# A nanobody against a Chloroflexota nucleic acid-binding protein

The starting design was a nanobody modelled against a nucleic acid-binding protein from Chloroflexota, of which the sequence below may be a single domain. It lay across the target's C-terminal helix and reached toward the neighbouring loops.

Target sequence: MSRANSHIPTRTCVICRSKRPKNELLRLVKMPEGTVELDRSGRLNGRGAYICSNCDLLDDTRSNIQVHKSRLTKALKTEIDSSTLTRISKAISSQA

Starting nanobody: QVQLVETGGGLVQAGGSLRLSCAASGSISSISRVGWFRQAPGKEREFVATINWSGGSTYYADSVKGRFTISRDNGKNMVYLQMHSLKPEDTAIYYCAARPKFNYGNAAPYNYWGQGTQVTVSS

Structure prediction before any mutation:
Amino acid sequence: MSRANSHIPTRTCVICRSKRPKNELLRLVKMPEGTVELDRSGRLNGRGAYICSNCDLLDDTRSNIQVHKSRLTKALKTEIDSSTLTRISKAISSQA
Amino acid sequence: QVQLVETGGGLVQAGGSLRLSCAASGSISSISRVGWFRQAPGKEREFVATINWSGGSTYYADSVKGRFTISRDNGKNMVYLQMHSLKPEDTAIYYCAARPKFNYGNAAPYNYWGQGTQVTVSS
Repeated sequence: MSRANSHIPTRTCVICRSKRPKNELLRLVKMPEGTVELDRSGRLNGRGAYICSNCDLLDDTRSNIQVHKSRLTKALKTEIDSSTLTRISKAISSQA
Repeated sequence: QVQLVETGGGLVQAGGSLRLSCAASGSISSISRVGWFRQAPGKEREFVATINWSGGSTYYADSVKGRFTISRDNGKNMVYLQMHSLKPEDTAIYYCAARPKFNYGNAAPYNYWGQGTQVTVSS
């Protein structure tokens, strides 16, 4: 039913801090084996963090990349190294 | 509605250079990224390069890194792909594509595509 969509919970983007319905955000997940992946289906098991599609983990023109890294570390409860940030940012930005 | 038109394709000898242009029009305030993709006959479309619409971040496929440069002209709603040291394996139809700022109910794929421009690199 169309009214079921009015119950979509909100989440906060780790980059810009905007609160949006979670179906408008990209989800990053810490997998049980410890890797961080982009969860396009919403079905991956694990702790999630959310980011707007127009935000970029490696864009330092508006905020420090270390702040993005720190927010992801806090949200996912795992240390995020630079190679992981680069891999995830490229995956988000290059998906056709 | 966003419209994208590619120009600048053509025939070039190996080692040569070309610059592709992508003109964006319509609801351009809704764009977050513009990218270049290419498709050779019988192969799947592959990522080439992408740039944030506001500027700053660029990403390249490993096969073109160091040879291709993506850039944006803020005043003209244009995105360019400067290609140097072209190889025969760069032969493909090159597509400009745009990603919206928000993609309700779907993670932000490239939703708007141009018609493509042919690049042919001869030996």

Residues are numbered sequentially along each chain, not by an antibody scheme. All structures and changes in binding came from computational prediction, and none was measured.

The target's Ser93 sat among the binder's Arg33, Thr50, Tyr59, Arg99 and Tyr110. Nearby, the target's Asp56 formed a salt bridge with Arg33 of CDR1 and hydrogen bonds with Ser57 and Tyr59 of CDR2. The framework contributed a salt bridge from Asp62 to the target's Lys90, while in CDR3, Phe102 and Tyr104 rested against the target's Arg20 and Glu24, respectively. Each round was compared with the baseline, the best design up to that point.

## CDR3 and the neighbouring loops

In round 1, the swaps S54K, Y104N and G105L boosted predicted affinity for the target. The binder's Gly105 had only grazed the target's Asn23. Leu105 made a main-chain hydrogen bond with it and lay against the target's Glu24, Leu25 and Leu26, a partly hydrophobic surface well suited to leucine.

Beside it in CDR3, Asn104 gave up the tyrosine's contact with the target's Glu24, while Lys54 in CDR2 found no lasting partner. The binder's Phe102 and Tyr110 also reached the target's Cys52 and Ala96, respectively, although Tyr59 lost its hydrogen bond to the target's Asp56. Leucine was the likeliest contributor, but it was not tested alone. All three swaps entered the baseline.

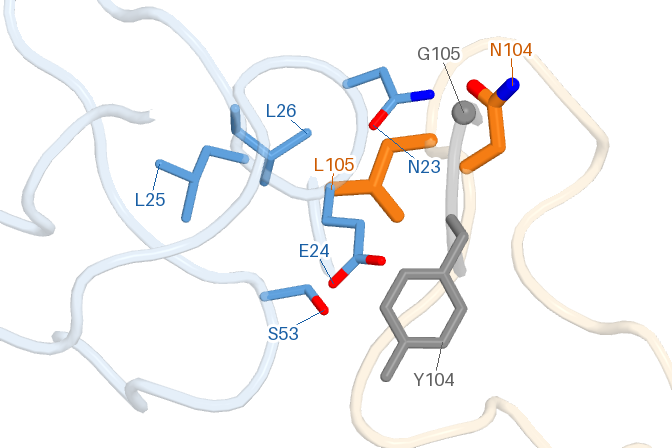
G105L and Y104N near the target's Asn23 to Leu26, with the old binder laid onto the new pose, old side chains gray, new ones orange and target residues blue. In every panel, a dashed line is a polar contact in that particular model; the text follows the consensus of the predictions, so the two can differ.

In round 2, R33K, F102M, L105F and N106S together were very harmful to predicted binding. The variant had no reliable placement, so only its former contacts offered clues. Lysine kept the charge of the binder's Arg33 but lacked the broad guanidinium group that had paired with the target's Asp56. Methionine removed the ring lying against the target's Arg20 and Cys52, and phenylalanine enlarged the newly seated Leu105. The binder's Asn106 had held no steady contact. The baseline was kept.

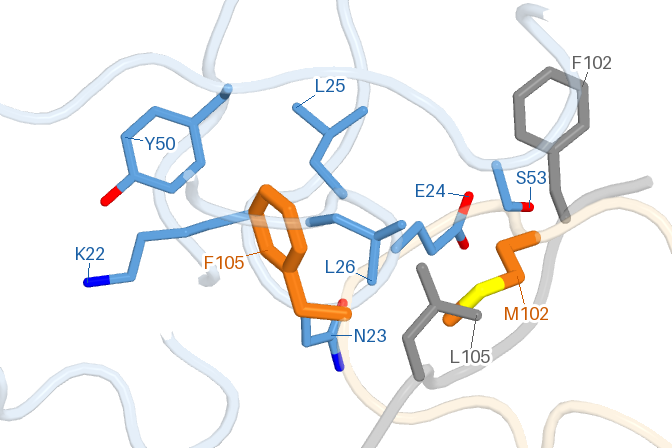
L105F and F102M, laid onto the earlier pose, near the target's Asn23 to Leu26 and Ser53.

When G55E alone was applied in round 3, predicted binding went down sharply. Gly55 of CDR2 had no lasting target contact, yet the variant could not be placed with confidence. Glutamate may have been repelled by the target's nearby Asp56 and Asp59, or may have strained a turn that accommodated glycine easily. The swap was discarded.

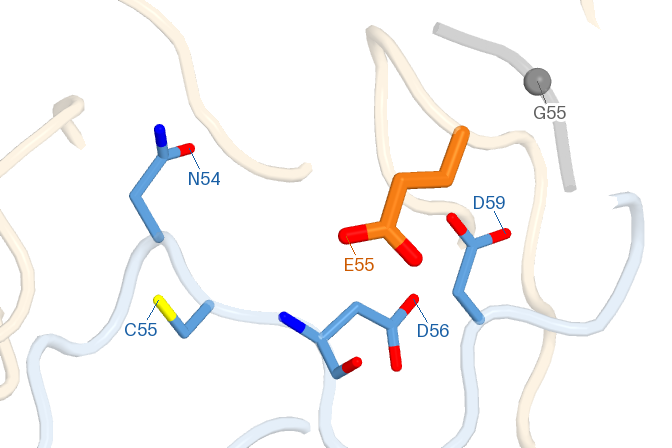
G55E, laid onto the earlier pose, beside the target's Asn54, Asp56 and Asp59.

The round 4 combination of T50Q, G56Y, R99Y and P109Y severely compromised predicted affinity. In the baseline, the binder's Thr50 had touched the target's Ser93, Arg99 had hydrogen-bonded to the backbone of the target's Ile92, and Pro109 had rested on the target's Gln95 and Ala96. The binder's Gly56 had been free. Crowding around the helix end and loss of the arginine bond were both plausible causes, but no trustworthy complex emerged to distinguish them. None of the swaps was kept.

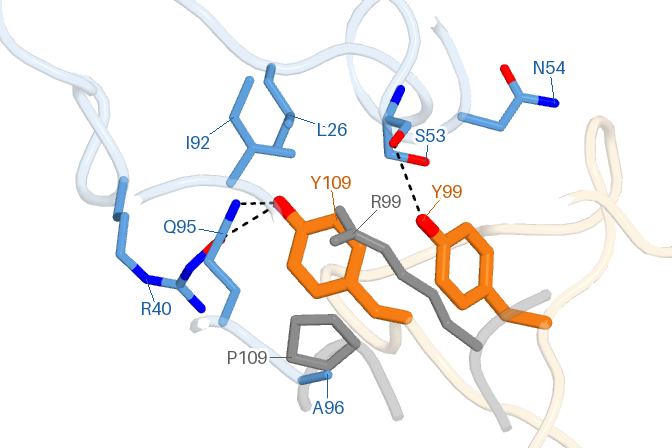
P109Y and R99Y near the target's Ile92, Gln95 and Ala96.

## CDR2, CDR3 and the target helix

For predicted binding, T50N in round 5 was inconsequential. Asparagine turned this CDR2 position's simple contact with the target's Ser93 into a hydrogen bond, and the framework's Phe47 also reached that serine. However, the binder's Arg33 lost touch with it, while Tyr59 lost its contact with the target's Lys90 and Tyr60 its backbone hydrogen bond there. Gains and losses apparently cancelled, and Thr50 stayed.

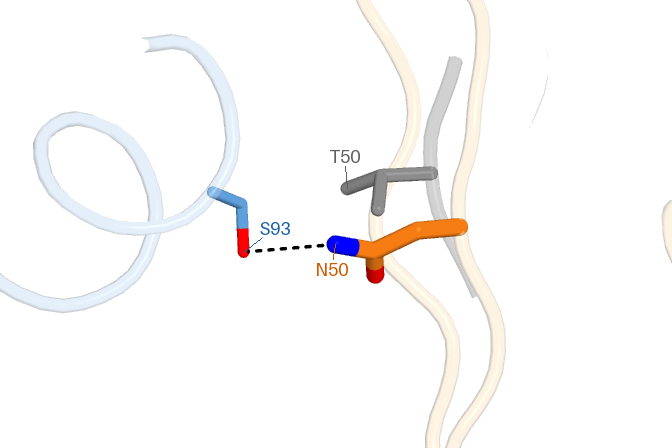
T50N beside the target's Ser93.

With Y59F, L105V and Y110V applied in round 6, predicted binding went down. The binder's Phe59 kept the tyrosine's contacts with the target's Ser89, Lys90 and Ser93 and added Leu58. Val105 preserved the leucine's contacts. Val110 in CDR3, however, lost both the hydrogen bond to the backbone of the target's Ser93 and the contacts with Gln95 and Ala96, as might be expected of a short side chain without a hydroxyl. This was the likeliest cause, although the binder's Phe102 also left the target's Cys52. The baseline stood.

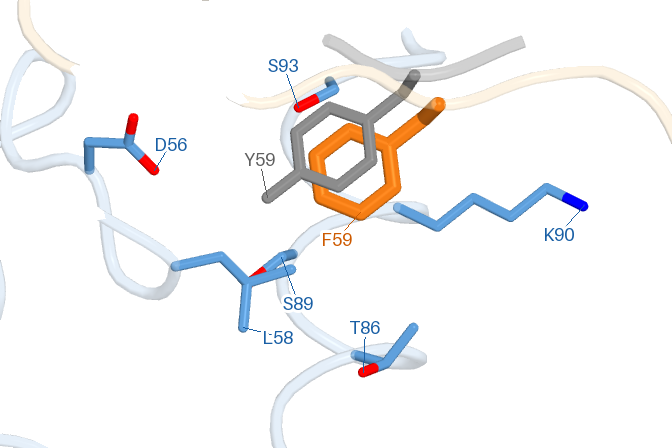
Y59F among the target's Leu58, Ser89, Lys90 and Ser93.

In round 7, N52G, R99Y and Y110V greatly compromised predicted affinity. The binder's Asn52 in CDR2 had only brushed the target's Asp56, but Arg99 and Tyr110 had hydrogen-bonded to the target backbone at Ile92 and Ser93. Carbonyls at the end of a helix often lack partners, so replacing both donors may have released this part of the interface. The variant had no dependable pose and was set aside.

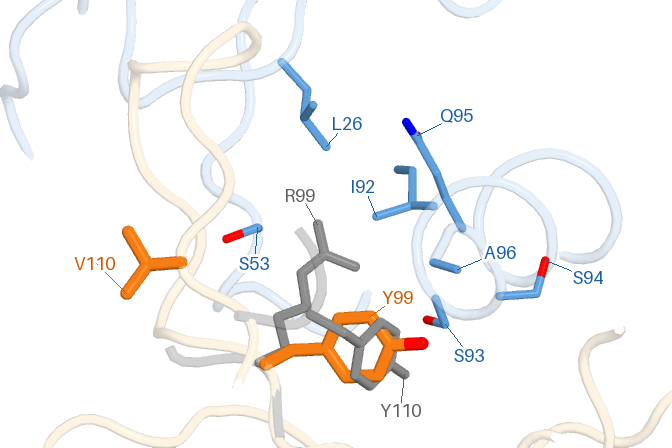
R99Y and Y110V, laid onto the earlier pose, near the target's Ile92 to Ala96.

In round 8, G55F, R99A, N103R and N104Y proved highly detrimental to modelled binding, leaving the placement uncertain. Alanine could not reproduce the bond from the binder's Arg99 to the target's Ile92. The other swaps added bulk at the binder's Gly55, which had no steady contact, and at Asn103 and Asn104, which had skimmed the target's Asn23. Their separate effects could not be resolved, and none was retained.

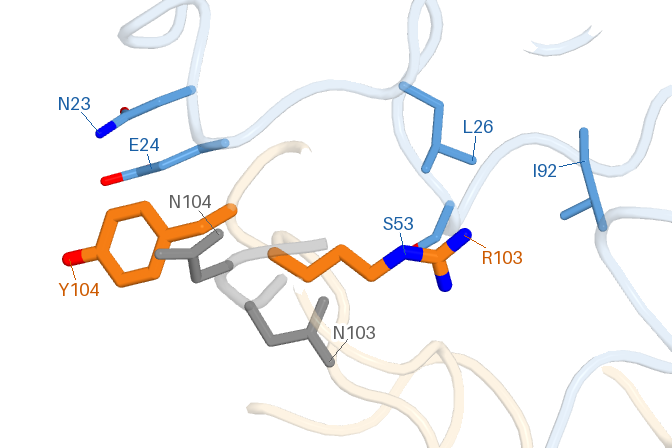
N103R and N104Y near the target's Asn23, Glu24 and Ser53.

When T58P was applied in round 9, predicted binding stayed flat. Neither threonine nor proline at this CDR2 position engaged the target steadily, which probably explained the tolerance. The binder's Phe102 lost contact with the target's Cys52 at no evident cost. Thr58 remained in the baseline.

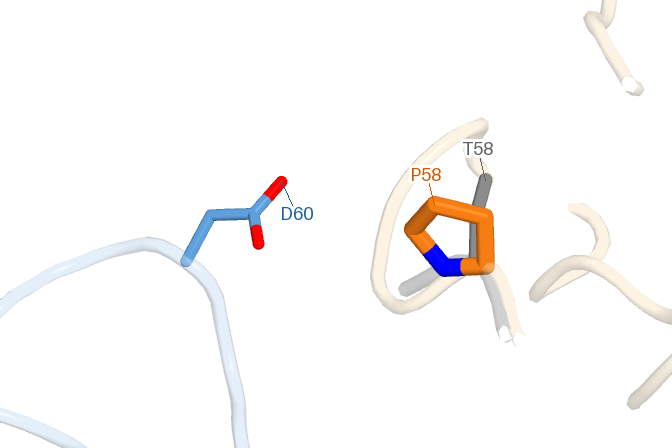
T58P near the target's Asp60.

## CDR1 and the flanks of CDR3

The round 10 swaps R33L, F102I and P109I badly compromised predicted affinity. Leucine could not form the salt bridge from the binder's Arg33 to the target's Asp56. Branched isoleucines also replaced the flat ring against the target's Arg20 and Cys52 and the compact proline against its Gln95 and Ala96. Losing the charge pair was one plausible cause, but the model settled on no convincing complex. The baseline was unchanged.

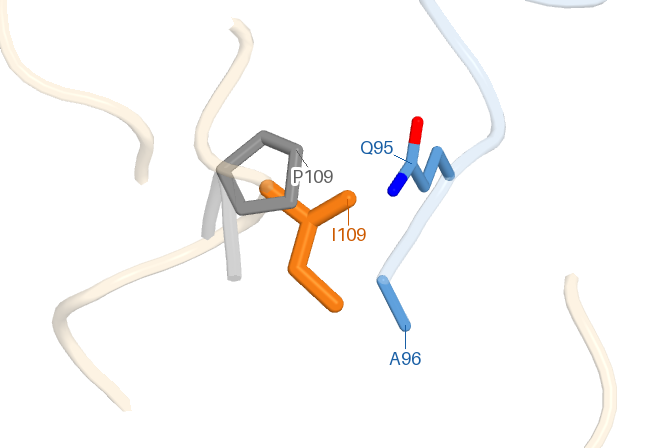
P109I, laid onto the earlier pose, beside the target's Gln95 and Ala96.

In round 11, R33Y, Y59L, L105Y and Y110L were strongly unfavorable for predicted binding. They removed the binder's charged partner for the target's Asp56 and both tyrosines lying along the helix and its tail, and they placed a larger ring where Leu105 had met the target's Glu24 to Leu26. With so much disturbed and no reliable pose, no single swap could be blamed. All were dropped.

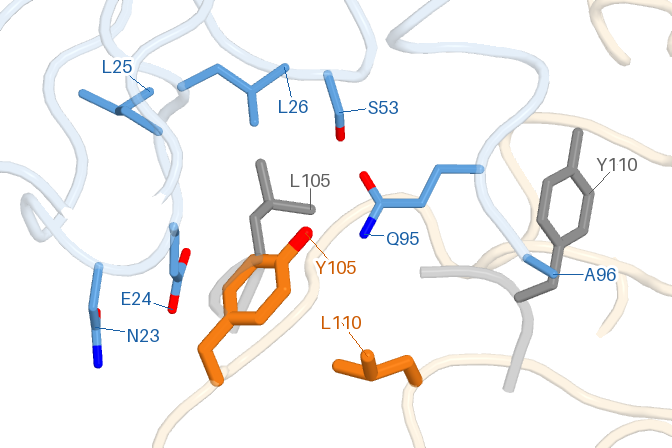
L105Y and Y110L, laid onto the earlier pose, near the target's Asn23 to Leu26, Gln95 and Ala96.

With S32N applied in round 12, predicted binding went up. Ser32 in CDR1 had lightly touched the target's Asn54, and the longer asparagine brushed Ser53 as well. Elsewhere, the binder's Tyr59 gained a hydrogen bond to the target's Ser89, and Phe102 reached the target's Asn54. The direct contacts were too faint to explain much, so the amide may have helped its neighbours settle against this polar loop. S32N joined the baseline.

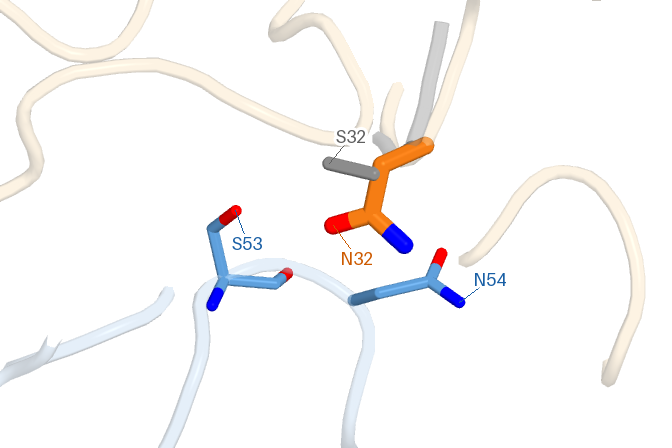
S32N beside the target's Ser53 and Asn54.

In round 13, P109A compromised predicted affinity. The binder's Pro109 had rested on the target's Gln95, whereas alanine made no lasting contact, and the binder's Leu105 also lost a contact with the target's Ser53. In this version of CDR3, the proline ring may have supplied both contact surface and stiffness. The baseline kept it.

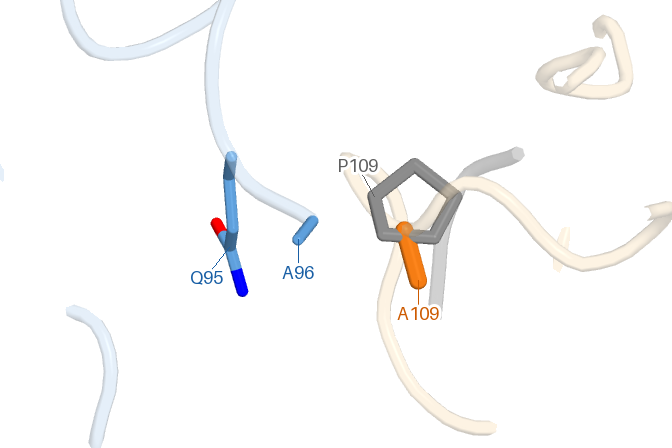
P109A beside the target's Gln95 and Ala96.

## Around the target's Ser53 to Asp59 loop

In round 14, G55S, S57L, N103P and P109A were highly beneficial to predicted binding. In CDR2, Leu57 traded serine's hydrogen bond to the target's Asp56 for a broader fit across its Asp56, Leu58 and Asp59, while the binder's Ser55 only grazed the target's Asp59. In CDR3, Pro103 settled on the target's Ser53, which asparagine had merely brushed. Ala109 kept the contact with the target's Gln95 and formed a main-chain hydrogen bond with its Ala96.

The binder's Lys101 also gained a main-chain bond to the target's Asn54, and Asn104 a hydrogen bond to the target's Asn23. These gains evidently outweighed what the binder's Tyr59, Leu105 and Trp113 lost at the target's Ser89, Ser53 and Ala96, respectively. Since P109A alone had been unfavorable, its effect may have depended on its neighbours, perhaps on Pro103 shaping the loop. All four swaps entered the baseline.

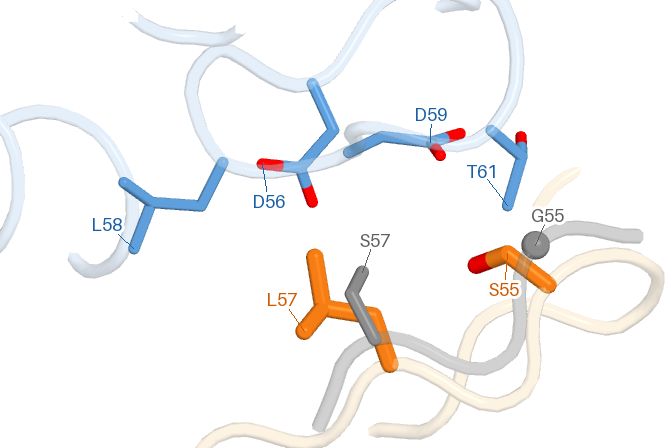
S57L and G55S near the target's Asp56, Leu58 and Asp59.

When N32A, L57S and N104Y were applied in round 15, predicted binding fell steeply. The binder's Asn32 had by then been hydrogen-bonded to the target's Asn54, and Asn104 to the target's Asn23. The swaps removed both amides and shrank the leucine covering the target's Asp56, Leu58 and Asp59. Although Ser57 and Tyr104 had both been present in the starting nanobody, this combination had no credible placement and was discarded.

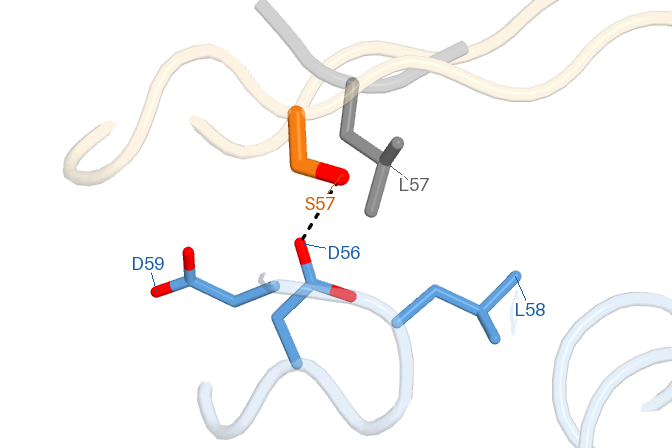
L57S beside the target's Asp56, Leu58 and Asp59.

In round 16, R33N, S55N and N104E heavily compromised predicted affinity, and the pose became unreliable. Asparagine was too short and uncharged to replace the binder's Arg33 opposite the target's Asp56. Glutamate replaced the amide bonded to the target's Asn23 and may have brought negative charge close to its Glu24. The binder's Ser55 had made only slight contact with the target's Asp59. The baseline held.

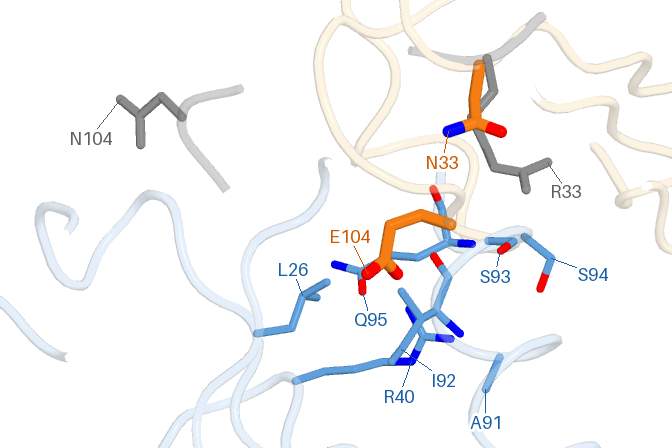
R33N and N104E, laid onto the earlier pose, with the target's Leu26, Arg40 and Ile92 to Gln95.

For predicted binding, L57I in round 17 was harmful. Isoleucine at this CDR2 position kept contact with the target's Asp59 but lost Asp56 and Leu58. The two side chains are equal in size and similarly hydrophobic, so shape was the probable reason: leucine branches farther from the backbone and could spread across the patch. Leu57 stayed.

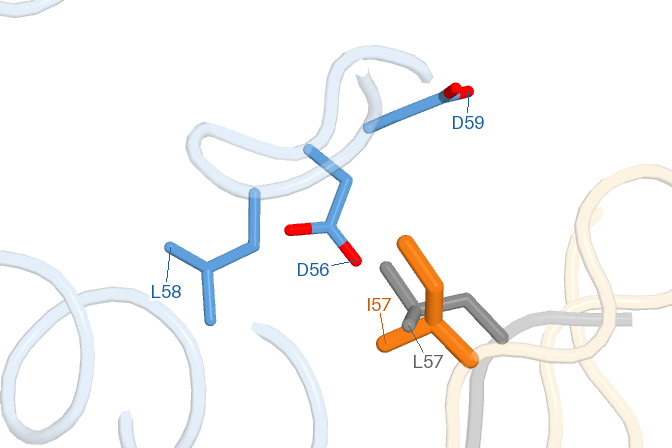
L57I beside the target's Asp56, Leu58 and Asp59.

With F102L, N106L and Y110G applied in round 18, predicted binding dropped markedly. The binder's Phe102 had spanned the target's Arg20, Cys52 and Asn54, and Tyr110 had bonded to the backbone of the target's Ser93 while covering Gln95 and Ala96. The binder's Asn106 had scarcely met the target's Asn23. Removing both rings plausibly loosened CDR3 in two places, though no dependable complex was available to confirm this. The swaps were not kept.

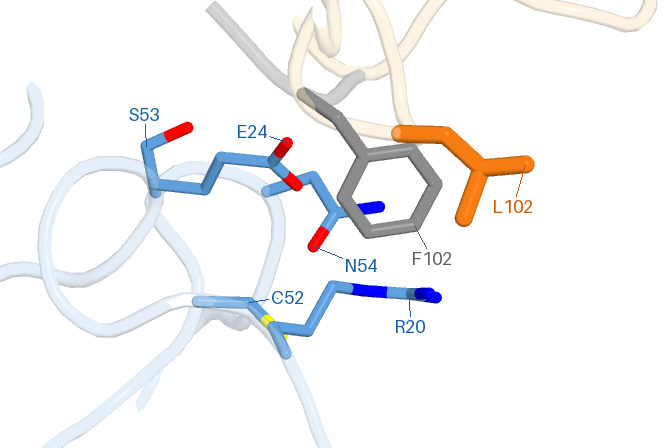
F102L near the target's Arg20, Cys52 and Asn54.

## The interface as a whole

The best design was the one from round 14, carrying S32N, S54K, G55S, S57L, N103P, Y104N, G105L and P109A. Its predicted binding was far better than that of the starting nanobody, and its interface was modelled with confidence.

Final nanobody: QVQLVETGGGLVQAGGSLRLSCAASGSISSINRVGWFRQAPGKEREFVATINWKSGLTYYADSVKGRFTISRDNGKNMVYLQMHSLKPEDTAIYYCAARPKFPNLNAAAYNYWGQGTQVTVSS

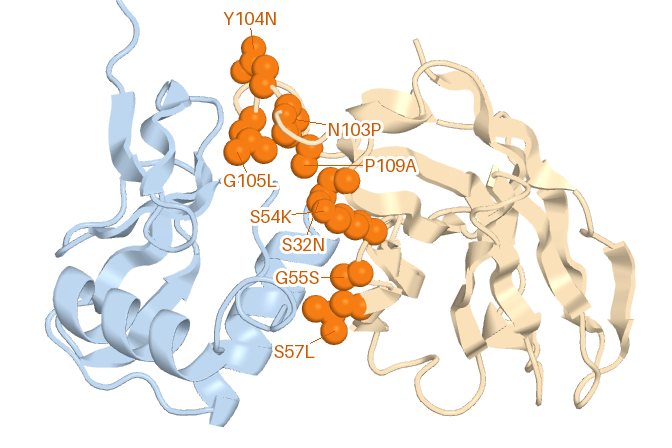
The whole final complex, with the target pale blue, the binder pale orange and the side chains that differ from the start as orange spheres.

At the target's helix and tail, the predictions favored long hydrogen-bond donors at the binder's Arg99 and Tyr110, an aromatic ring at position 59, and the framework's Asp62 opposite the target's Lys90. At the target's central loop, they favored the binder's Arg33 paired with Asp56, an amide at binder position 32 facing Asn54, and leucine at binder position 57 reaching Leu58. In CDR3, they favored Phe102 over the target's Arg20, Pro103 against its Ser53, Asn104 bonded to its Asn23, and an aliphatic side chain at 105 against its Leu25 and Leu26.

The clearest things to avoid were glutamate at binder position 55, isoleucine at 57, and alanine at 109 without its accompanying swaps. Every variant that replaced the binder's Arg33, Arg99, Phe102 or Tyr110 was also predicted to bind less well, although each carried other changes. The binder's Lys54 ended up near the like-charged Arg62 of the target and was never shown to help. Overall, the predictions favored keeping the charged and aromatic anchors and fitting the loops around them with amides and well-shaped aliphatic side chains.